Target: DUF1311 domain-containing protein from Enterobacterales

Target sequence: MGVWLTLLLCAPAHAASFNCGLAEQADERAICADPYLSEQDVRLATTYHRLREHLLMGGRAALQDEQEAWLRQRRQCGADRACLQQQYTVRQQALDALYRQHRQPE

Starting minibinder: NLERRLRRVRRKLEFLFRDYGYFLKFYYRRFLRRMREAGSREEKRRERREYREKMRKGAKAALEQYERIMRELD

Modelled complex:
Amino acid sequence: MGVWLTLLLCAPAHAASFNCGLAEQADERAICADPYLSEQDVRLATTYHRLREHLLMGGRAALQDEQEAWLRQRRQCGADRACLQQQYTVRQQALDALYRQHRQPE
Amino acid sequence: NLERRLRRVRRKLEFLFRDYGYFLKFYYRRFLRRMREAGSREEKRRERREYREKMRKGAKAALEQYERIMRELD
């Protein structure tokens, strides 16, 4: 039991959408250290990229600039886990709503 | 068949207008915020110029896409 569980613990548990080995900012380090926040980050990035694929040139520009603004807002949380969690919860809801509005019918 | 083409064109136009609506809403809100945060007359002039240019580029892109969609009826 313990030997096999130890081998399974070598799997990456802290994979964020960004390179955690290069994380220098307090928010990035906190996200990488918290498996739940890391999972939320990957979910958000996945939604963002899928949404980007369903937008036209104007919508893509707006989405990209909106995401960059959100990342600056997230940065202000620093390592505050409650702040970071709130940022991900609210942003995920906003992206999900936008995705539902912009699904291409064909 | 013409009916099928008309339905396709309608759906594409609906999508275009939703995409353009999102573009308009986001940059309008950003412009208002940046104007409130601007601390000098020069900063405000820069924000107005940038907003006008963003609107011009977005309108051009939307018009080009509209024309592409409408050519499907030719």

All structures and binding outcomes here came from computation, and none was measured.

## Candidate 1

With F15L and F26H, predicted affinity was lower than for the starting design. The binder's Phe15 had rested against the target's Leu56, His102 and Gln104, and Phe26 against the target's Ala62, Asp65 and Glu66. Leucine offers less surface and histidine is more polar, so either could have weakened the packing. No reliable pose emerged, and the start remained the working design.

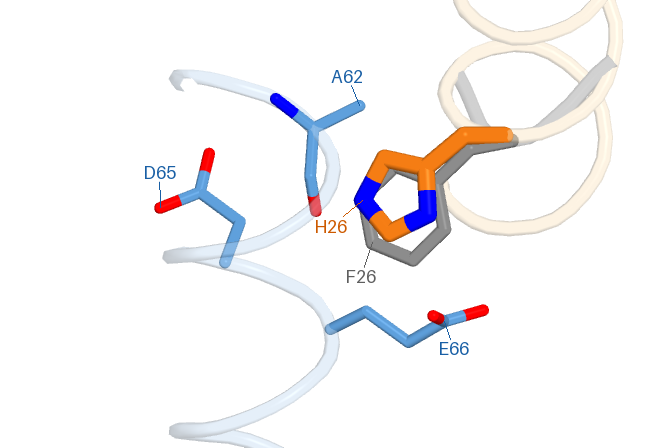
F26H near the target's Ala62, Asp65 and Glu66, overlaid on the earlier pose, with the old side chain gray, the new one orange and target residues blue. In every panel, a dashed line is a polar contact in that particular model; the text follows the consensus of the predictions, so the two can differ.

## Candidate 2

The combination of F15E, D19E, Y22A and R30K ranked lower, with no dependable binding pose. The binder's Tyr22 had lain against the target's Gly59, Ala62, Leu63 and Leu98, hydrogen bonding to Glu66 and the Leu63 backbone. Alanine could replace little of that. However, the other changes also altered contacts, including the salt bridge from binder Arg30 to target Asp65, so the cause stayed open.

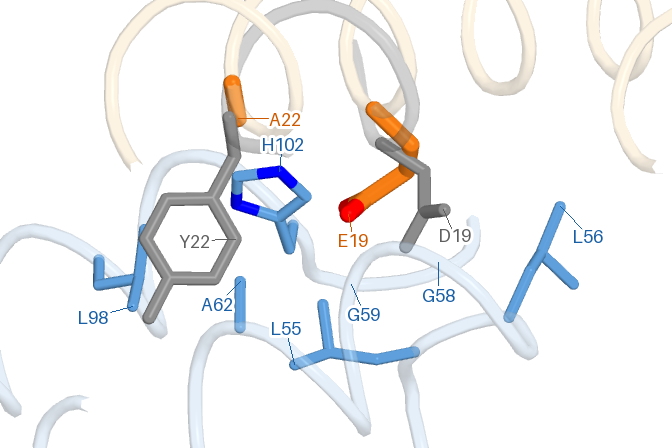
Y22A and D19E on the earlier pose, near the target's Leu56, Gly59, Ala62 and Leu98.

## Candidate 3

R18Y with R30Q underperformed in silico. The binder's Arg18 had touched target His102 and hydrogen bonded to the backbone of target Gln101. A rigid tyrosine may have fitted poorly there, while neutral glutamine could not keep Arg30's salt bridge. The model found no convincing placement that might separate these explanations.

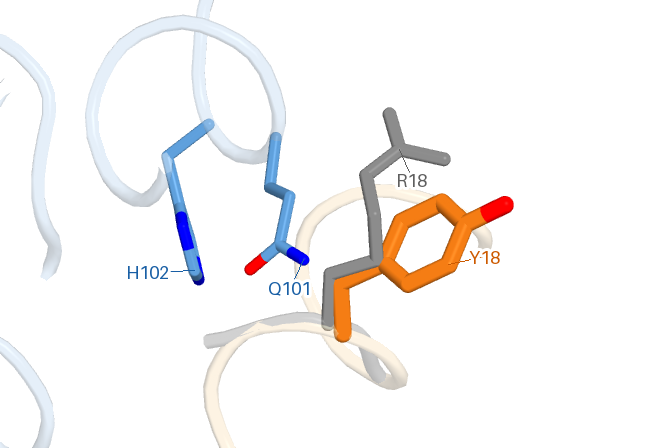
R18Y on the earlier pose, beside the target's Gln101 and His102.

## Candidate 4

Together, R11Q, R18K, D19E and Q65L were expected to reduce affinity, and the pose was uncertain. The binder's Asp19 had hydrogen bonded to the target backbone at Leu56 and Gly59, a geometry that the longer glutamate might have missed. Binder Arg11 had touched the target's Pro105 and Glu106, and binder Gln65 had grazed target Leu56. No change could be singled out.

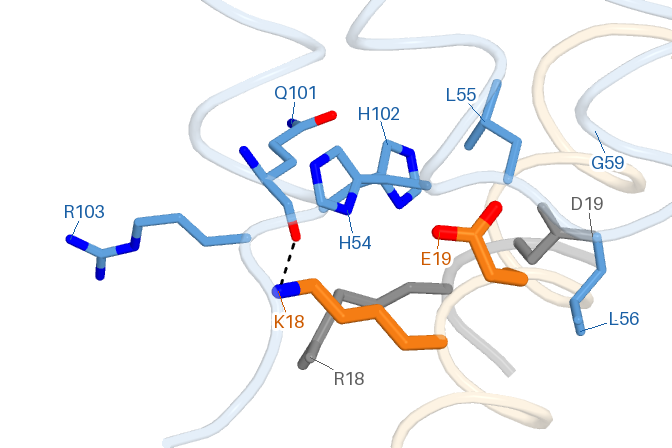
D19E and R18K with the target's Leu56, Gly59, Gln101 and His102.

## Candidate 5

D19A alone came out behind in the prediction. Alanine removed the carboxylate with which the binder had engaged the backbone of the target's Leu56 and Gly59, and no trustworthy pose remained. Backbone NH groups where a loop enters a helix often need an acceptor, so the aspartate probably served as an anchor.

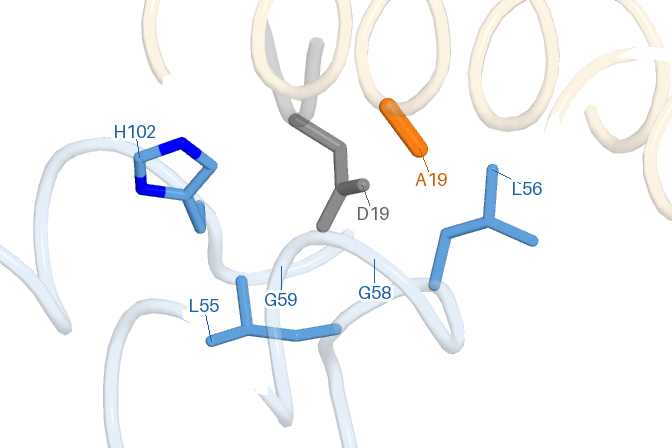
D19A beside the target's Leu56, Gly58 and Gly59.

## Candidate 6

A candidate carrying F15H and Y22L ranked lower and could not be placed with confidence. Leucine lacked the flat ring and hydroxyl that binder Tyr22 had presented to the target's Leu63 and Glu66. Histidine also made binder position 15 more polar beside target Leu56. Either could have contributed, and the working design was still the start.

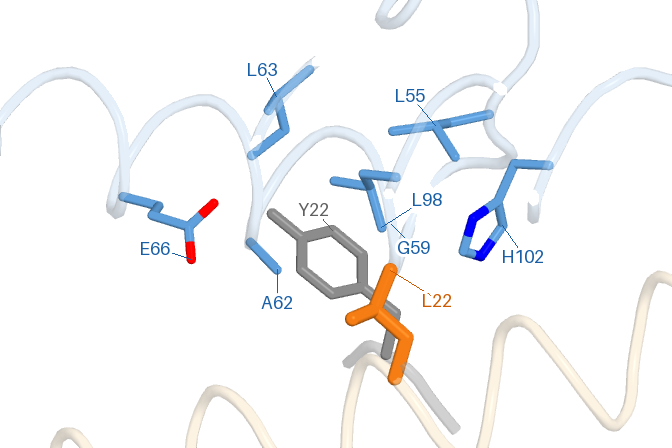
Y22L on the earlier pose, among the target's Gly59, Ala62, Leu63, Glu66 and Leu98.

## Candidate 7

R18A was expected to enhance affinity greatly, and it entered the working design. The arginine's hydrogen bond to target Gln101 disappeared, but the backbone of binder Ala18 hydrogen bonded to target His102, and binder Tyr22 gained packing against target Glu66. A small side chain that favors helices may have let the binder sit more snugly than a long, flexible one had.

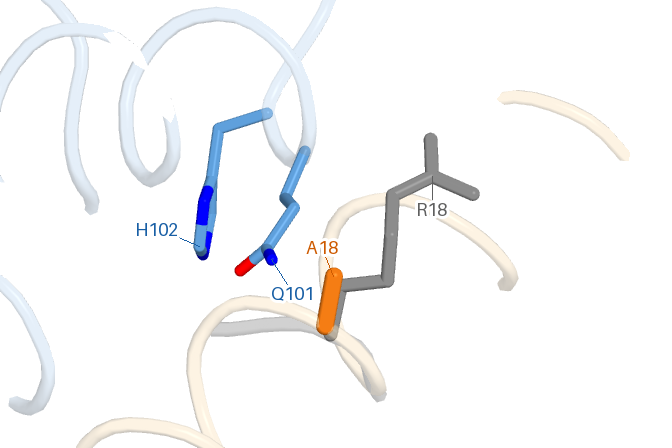
R18A next to the target's Gln101 and His102.

## Candidate 8

Predicted affinity was much lower with Y22E, F26T, Y27M and R29M. The binder's aromatic residues at 22, 26 and 27 had covered the target helix around Ala62, with Tyr27 hydrogen bonding to Asp65 and the backbone of Ala61 and Ala62. In a shifted pose, binder Glu22 reached only target Gly58, and Thr26 and Met27 only target Ala61. Binder Leu16 also left target Leu56, while position 29 made no steady contact in either form. Losing the rings probably unseated the binder helix.

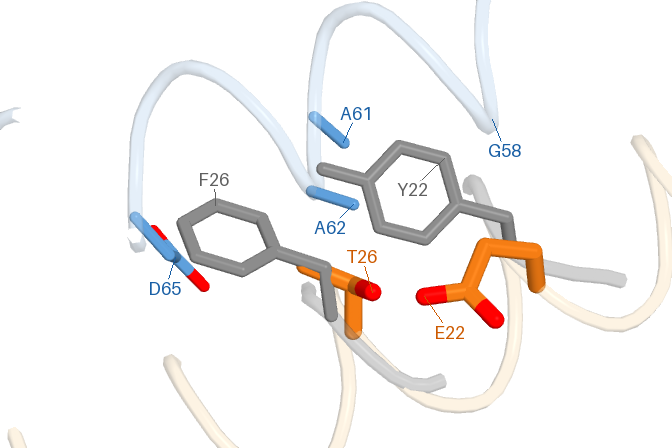
Y22E and F26T near the target's Gly58, Ala61, Ala62 and Asp65, with the old binder overlaid on the new pose.

## Candidate 9

R11E, A18S, K54R and Q65S left predicted affinity about the same and were not kept. The binder's Ser18 added hydrogen bonds to the target's His102 and Gln101 backbone, Arg54 formed a salt bridge with target Asp65, and Glu11 settled against target Pro105. Binder Ser65 largely withdrew from target Leu56. The new polar bonds may have done little more than replace bonds to water, or been offset by the lost packing.

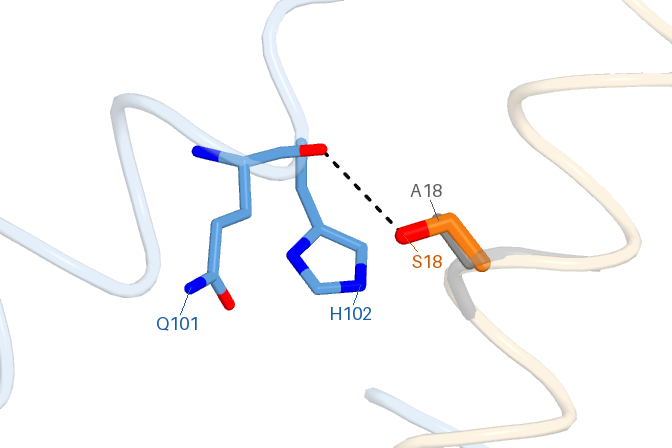
A18S with the target's Gln101 and His102.

## Candidate 10

The set R11I, L16F, A18W and Y27R ranked far lower, without a credible pose. Tryptophan put bulk back at binder position 18, close to target His102, and phenylalanine enlarged the residue resting on target Leu56. Arginine might have paired with target Asp65, but it took away the binder's Tyr27 ring. Crowding and lost packing were both plausible causes.

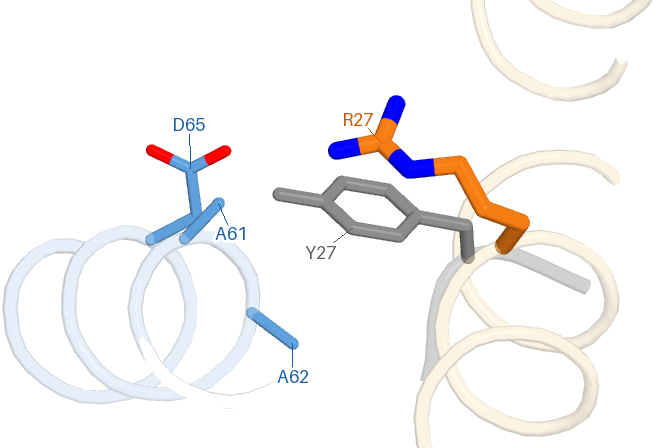
Y27R on the earlier pose, facing the target's Ala61, Ala62 and Asp65.

## Candidate 11

Y20Q with K57F outperformed the working design in silico, and both were carried forward alongside R18A. Neither binder position had made steady contact before. Now Phe57, on the binder's second helix, lay against the target's Met57 and Ala61, while Gln20 just brushed target Gly58. Binder Tyr27 lost its hydrogen bond to the target's Ala62 backbone. Covering a nonpolar patch was the likelier source of the gain, although K57F was not tested alone.

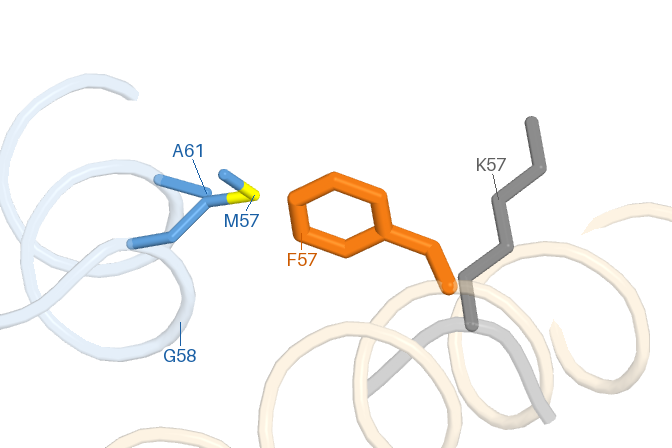
K57F beside the target's Met57, Gly58 and Ala61.

## Candidate 12

R10E, F15V, Y28D and E67R came out ahead in the prediction, and all joined the working design. The binder's Phe15 had by then spread across the target's His54, Leu56 and the stretch from His102 to Pro105, whereas valine touched only Gln104. Binder Lys54 gained a salt bridge to target Asp65, but Arg11 left target Pro105 and Ala18 lost its hydrogen bond to target His102. Binder positions 10, 28 and 67 had no steady target contact before or after. The contacts did not readily explain the improvement.

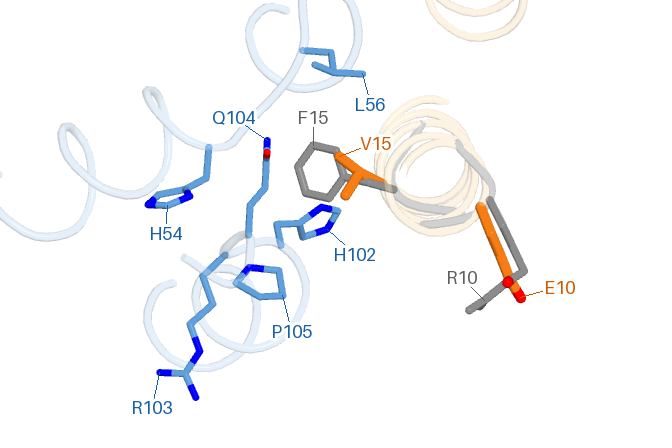
F15V and R10E, shown with the target's Leu56, His102, Gln104 and Pro105.

## Candidate 13

With F26W, Y27D, K54I and F57W, the candidate fell far behind in the prediction and had no reliable pose. The binder's Tyr27 and Lys54 had both bonded to target Asp65. Aspartate at 27 would have confronted it with a like charge, while isoleucine removed the salt bridge. The tryptophans may also have been too large for the surfaces that binder Phe26 and Phe57 had covered.

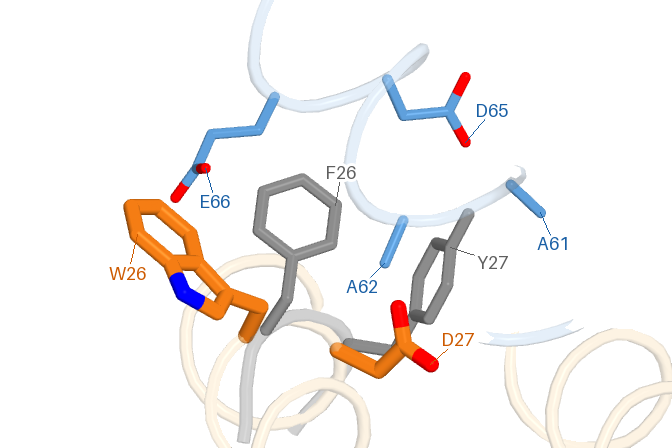
F26W and Y27D on the earlier pose, near the target's Ala61, Ala62, Asp65 and Glu66.

## Candidate 14

R30E by itself was expected to reduce affinity sharply. The binder's Arg30 had formed a salt bridge with target Asp65, and reversing its charge probably turned attraction into repulsion. The model no longer settled on a pose, even with binder Lys54 still available to that aspartate.

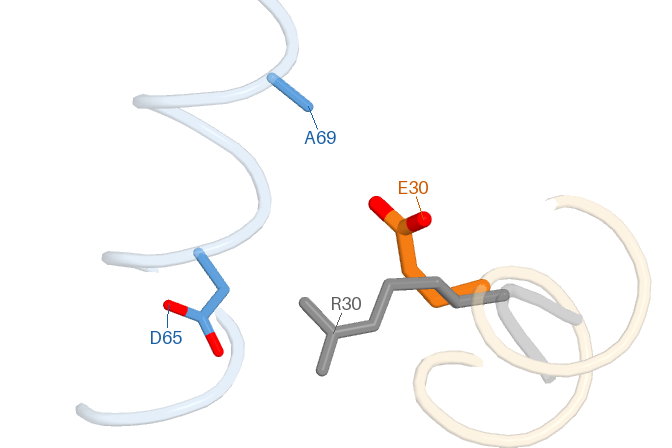
R30E on the earlier pose, opposite the target's Asp65 and Ala69.

## Candidate 15

Predicted affinity was far lower with D19L, and the placement became uncertain. Leucine roughly matches aspartate in shape and might have packed against target Leu56, but its side chain cannot hydrogen bond to the target backbone at Leu56 and Gly59. As with alanine, the missing polar group seemed the likeliest reason.

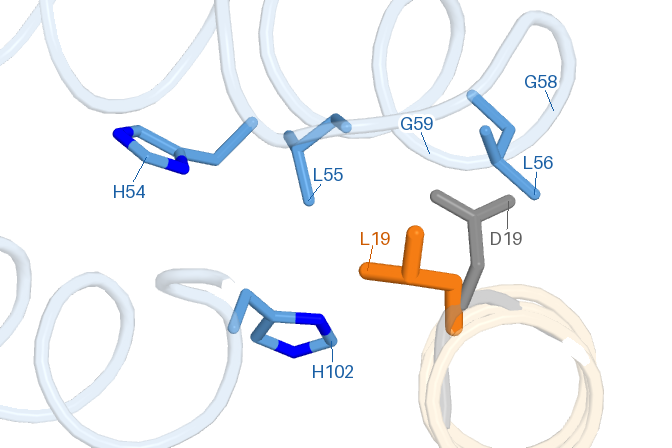
D19L on the earlier pose, by the target's Leu56, Gly58 and Gly59.

## Candidate 16

A18V, F26S, R30I and F57H underperformed badly in silico, leaving no convincing pose. Serine stripped away the binder ring that had covered target Ala62, isoleucine removed a charged partner of target Asp65, and histidine put a more polar ring beside target Met57. Valine added branching where binder Ala18 had only skimmed target His102. Their separate costs could not be told apart.

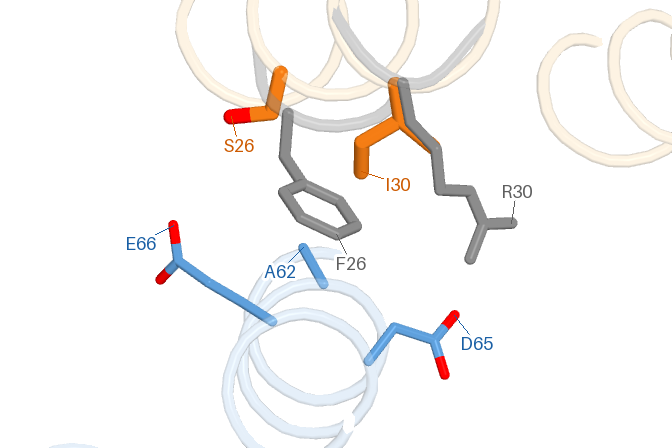
F26S and R30I on the earlier pose, with the target's Ala62, Asp65 and Glu66.

## Candidate 17

The single change D19Y ranked far lower and gave no dependable pose. Tyrosine can hydrogen bond, but its neutral hydroxyl lies much farther from the main chain than a carboxylate on aspartate. Taken with the other replacements, this suggested that the target backbone at Leu56 and Gly59 needed a short, charged acceptor.

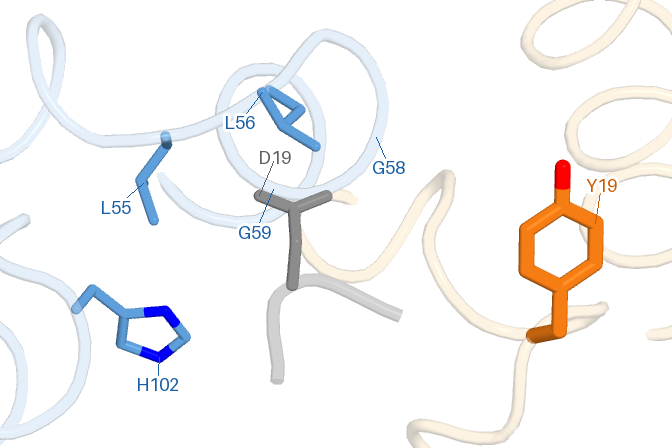
D19Y on the earlier pose, next to the target's Leu56, Gly58 and Gly59.

## Candidate 18

V15R, F26R, E53R and F57K came out well behind in the prediction, with the pose unresolved. Charged side chains replaced the binder's nonpolar contacts with target Gln104, Ala62 and Met57, while binder Glu53 had made no steady contact. The nearby target Asp65 and Glu66 might have welcomed positive charge, but any such attraction apparently failed to repay the lost packing.

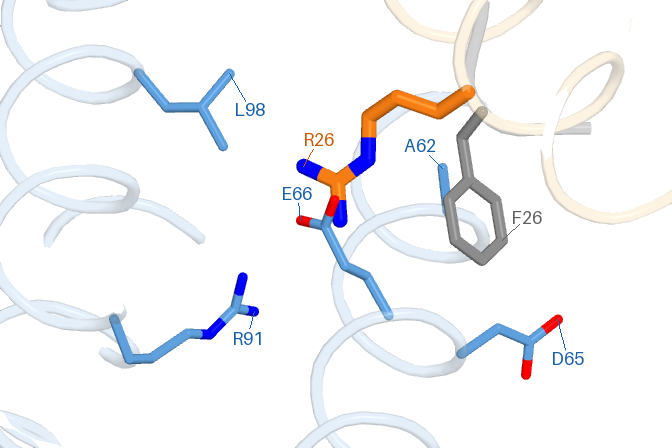
F26R on the earlier pose, near the target's Ala62, Asp65, Glu66 and Arg91.

## The final design and the target's preferences

Candidate 12 was the best overall, carrying R10E, F15V, R18A, Y20Q, Y28D, K57F and E67R. It ranked far higher than the start, and its interface was modelled with confidence.

Final sequence: NLERRLRRVERKLEVLFADQGYFLKFYDRRFLRRMREAGSREEKRRERREYREKMRFGAKAALEQYRRIMRELD

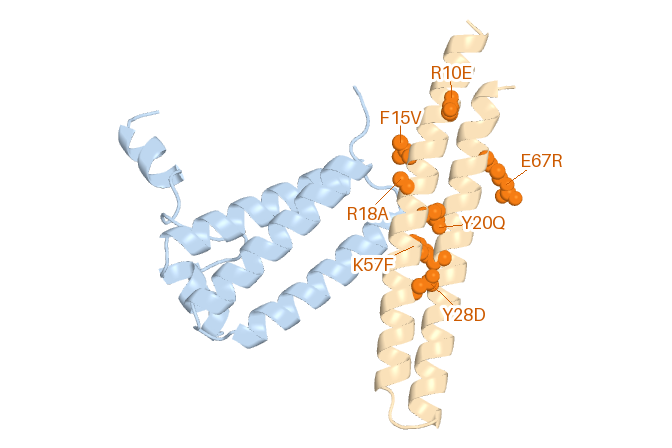
The final complex, with the target pale blue, the binder pale orange and side chains that differ from the start as orange spheres.

The predictions favored a binder whose first helix carried most of the interface. They called for aspartate at binder position 19, facing the target backbone at Leu56 and Gly59, and for positive charge at 30, opposite target Asp65, which binder Lys54 also engaged. Aromatic residues at 22, 26 and 27 covered the target helix around Ala62, with the tyrosines hydrogen bonding to target Glu66 and Asp65. These rings were only changed in combinations, so their individual worth remained uncertain.

At the edges, the predictions favored a small residue at binder position 18, where alanine gave the clearest gain and serine appeared tolerated. The best design also had Phe57 over the target's Met57 and Ala61, Leu16 on target Leu56 and Phe23 on target Gly58, while valine sufficed at 15.

The predictions argued against replacing binder Asp19, putting bulk at 18, placing negative charge opposite target Asp65, or trading the aromatic rings for small or charged side chains.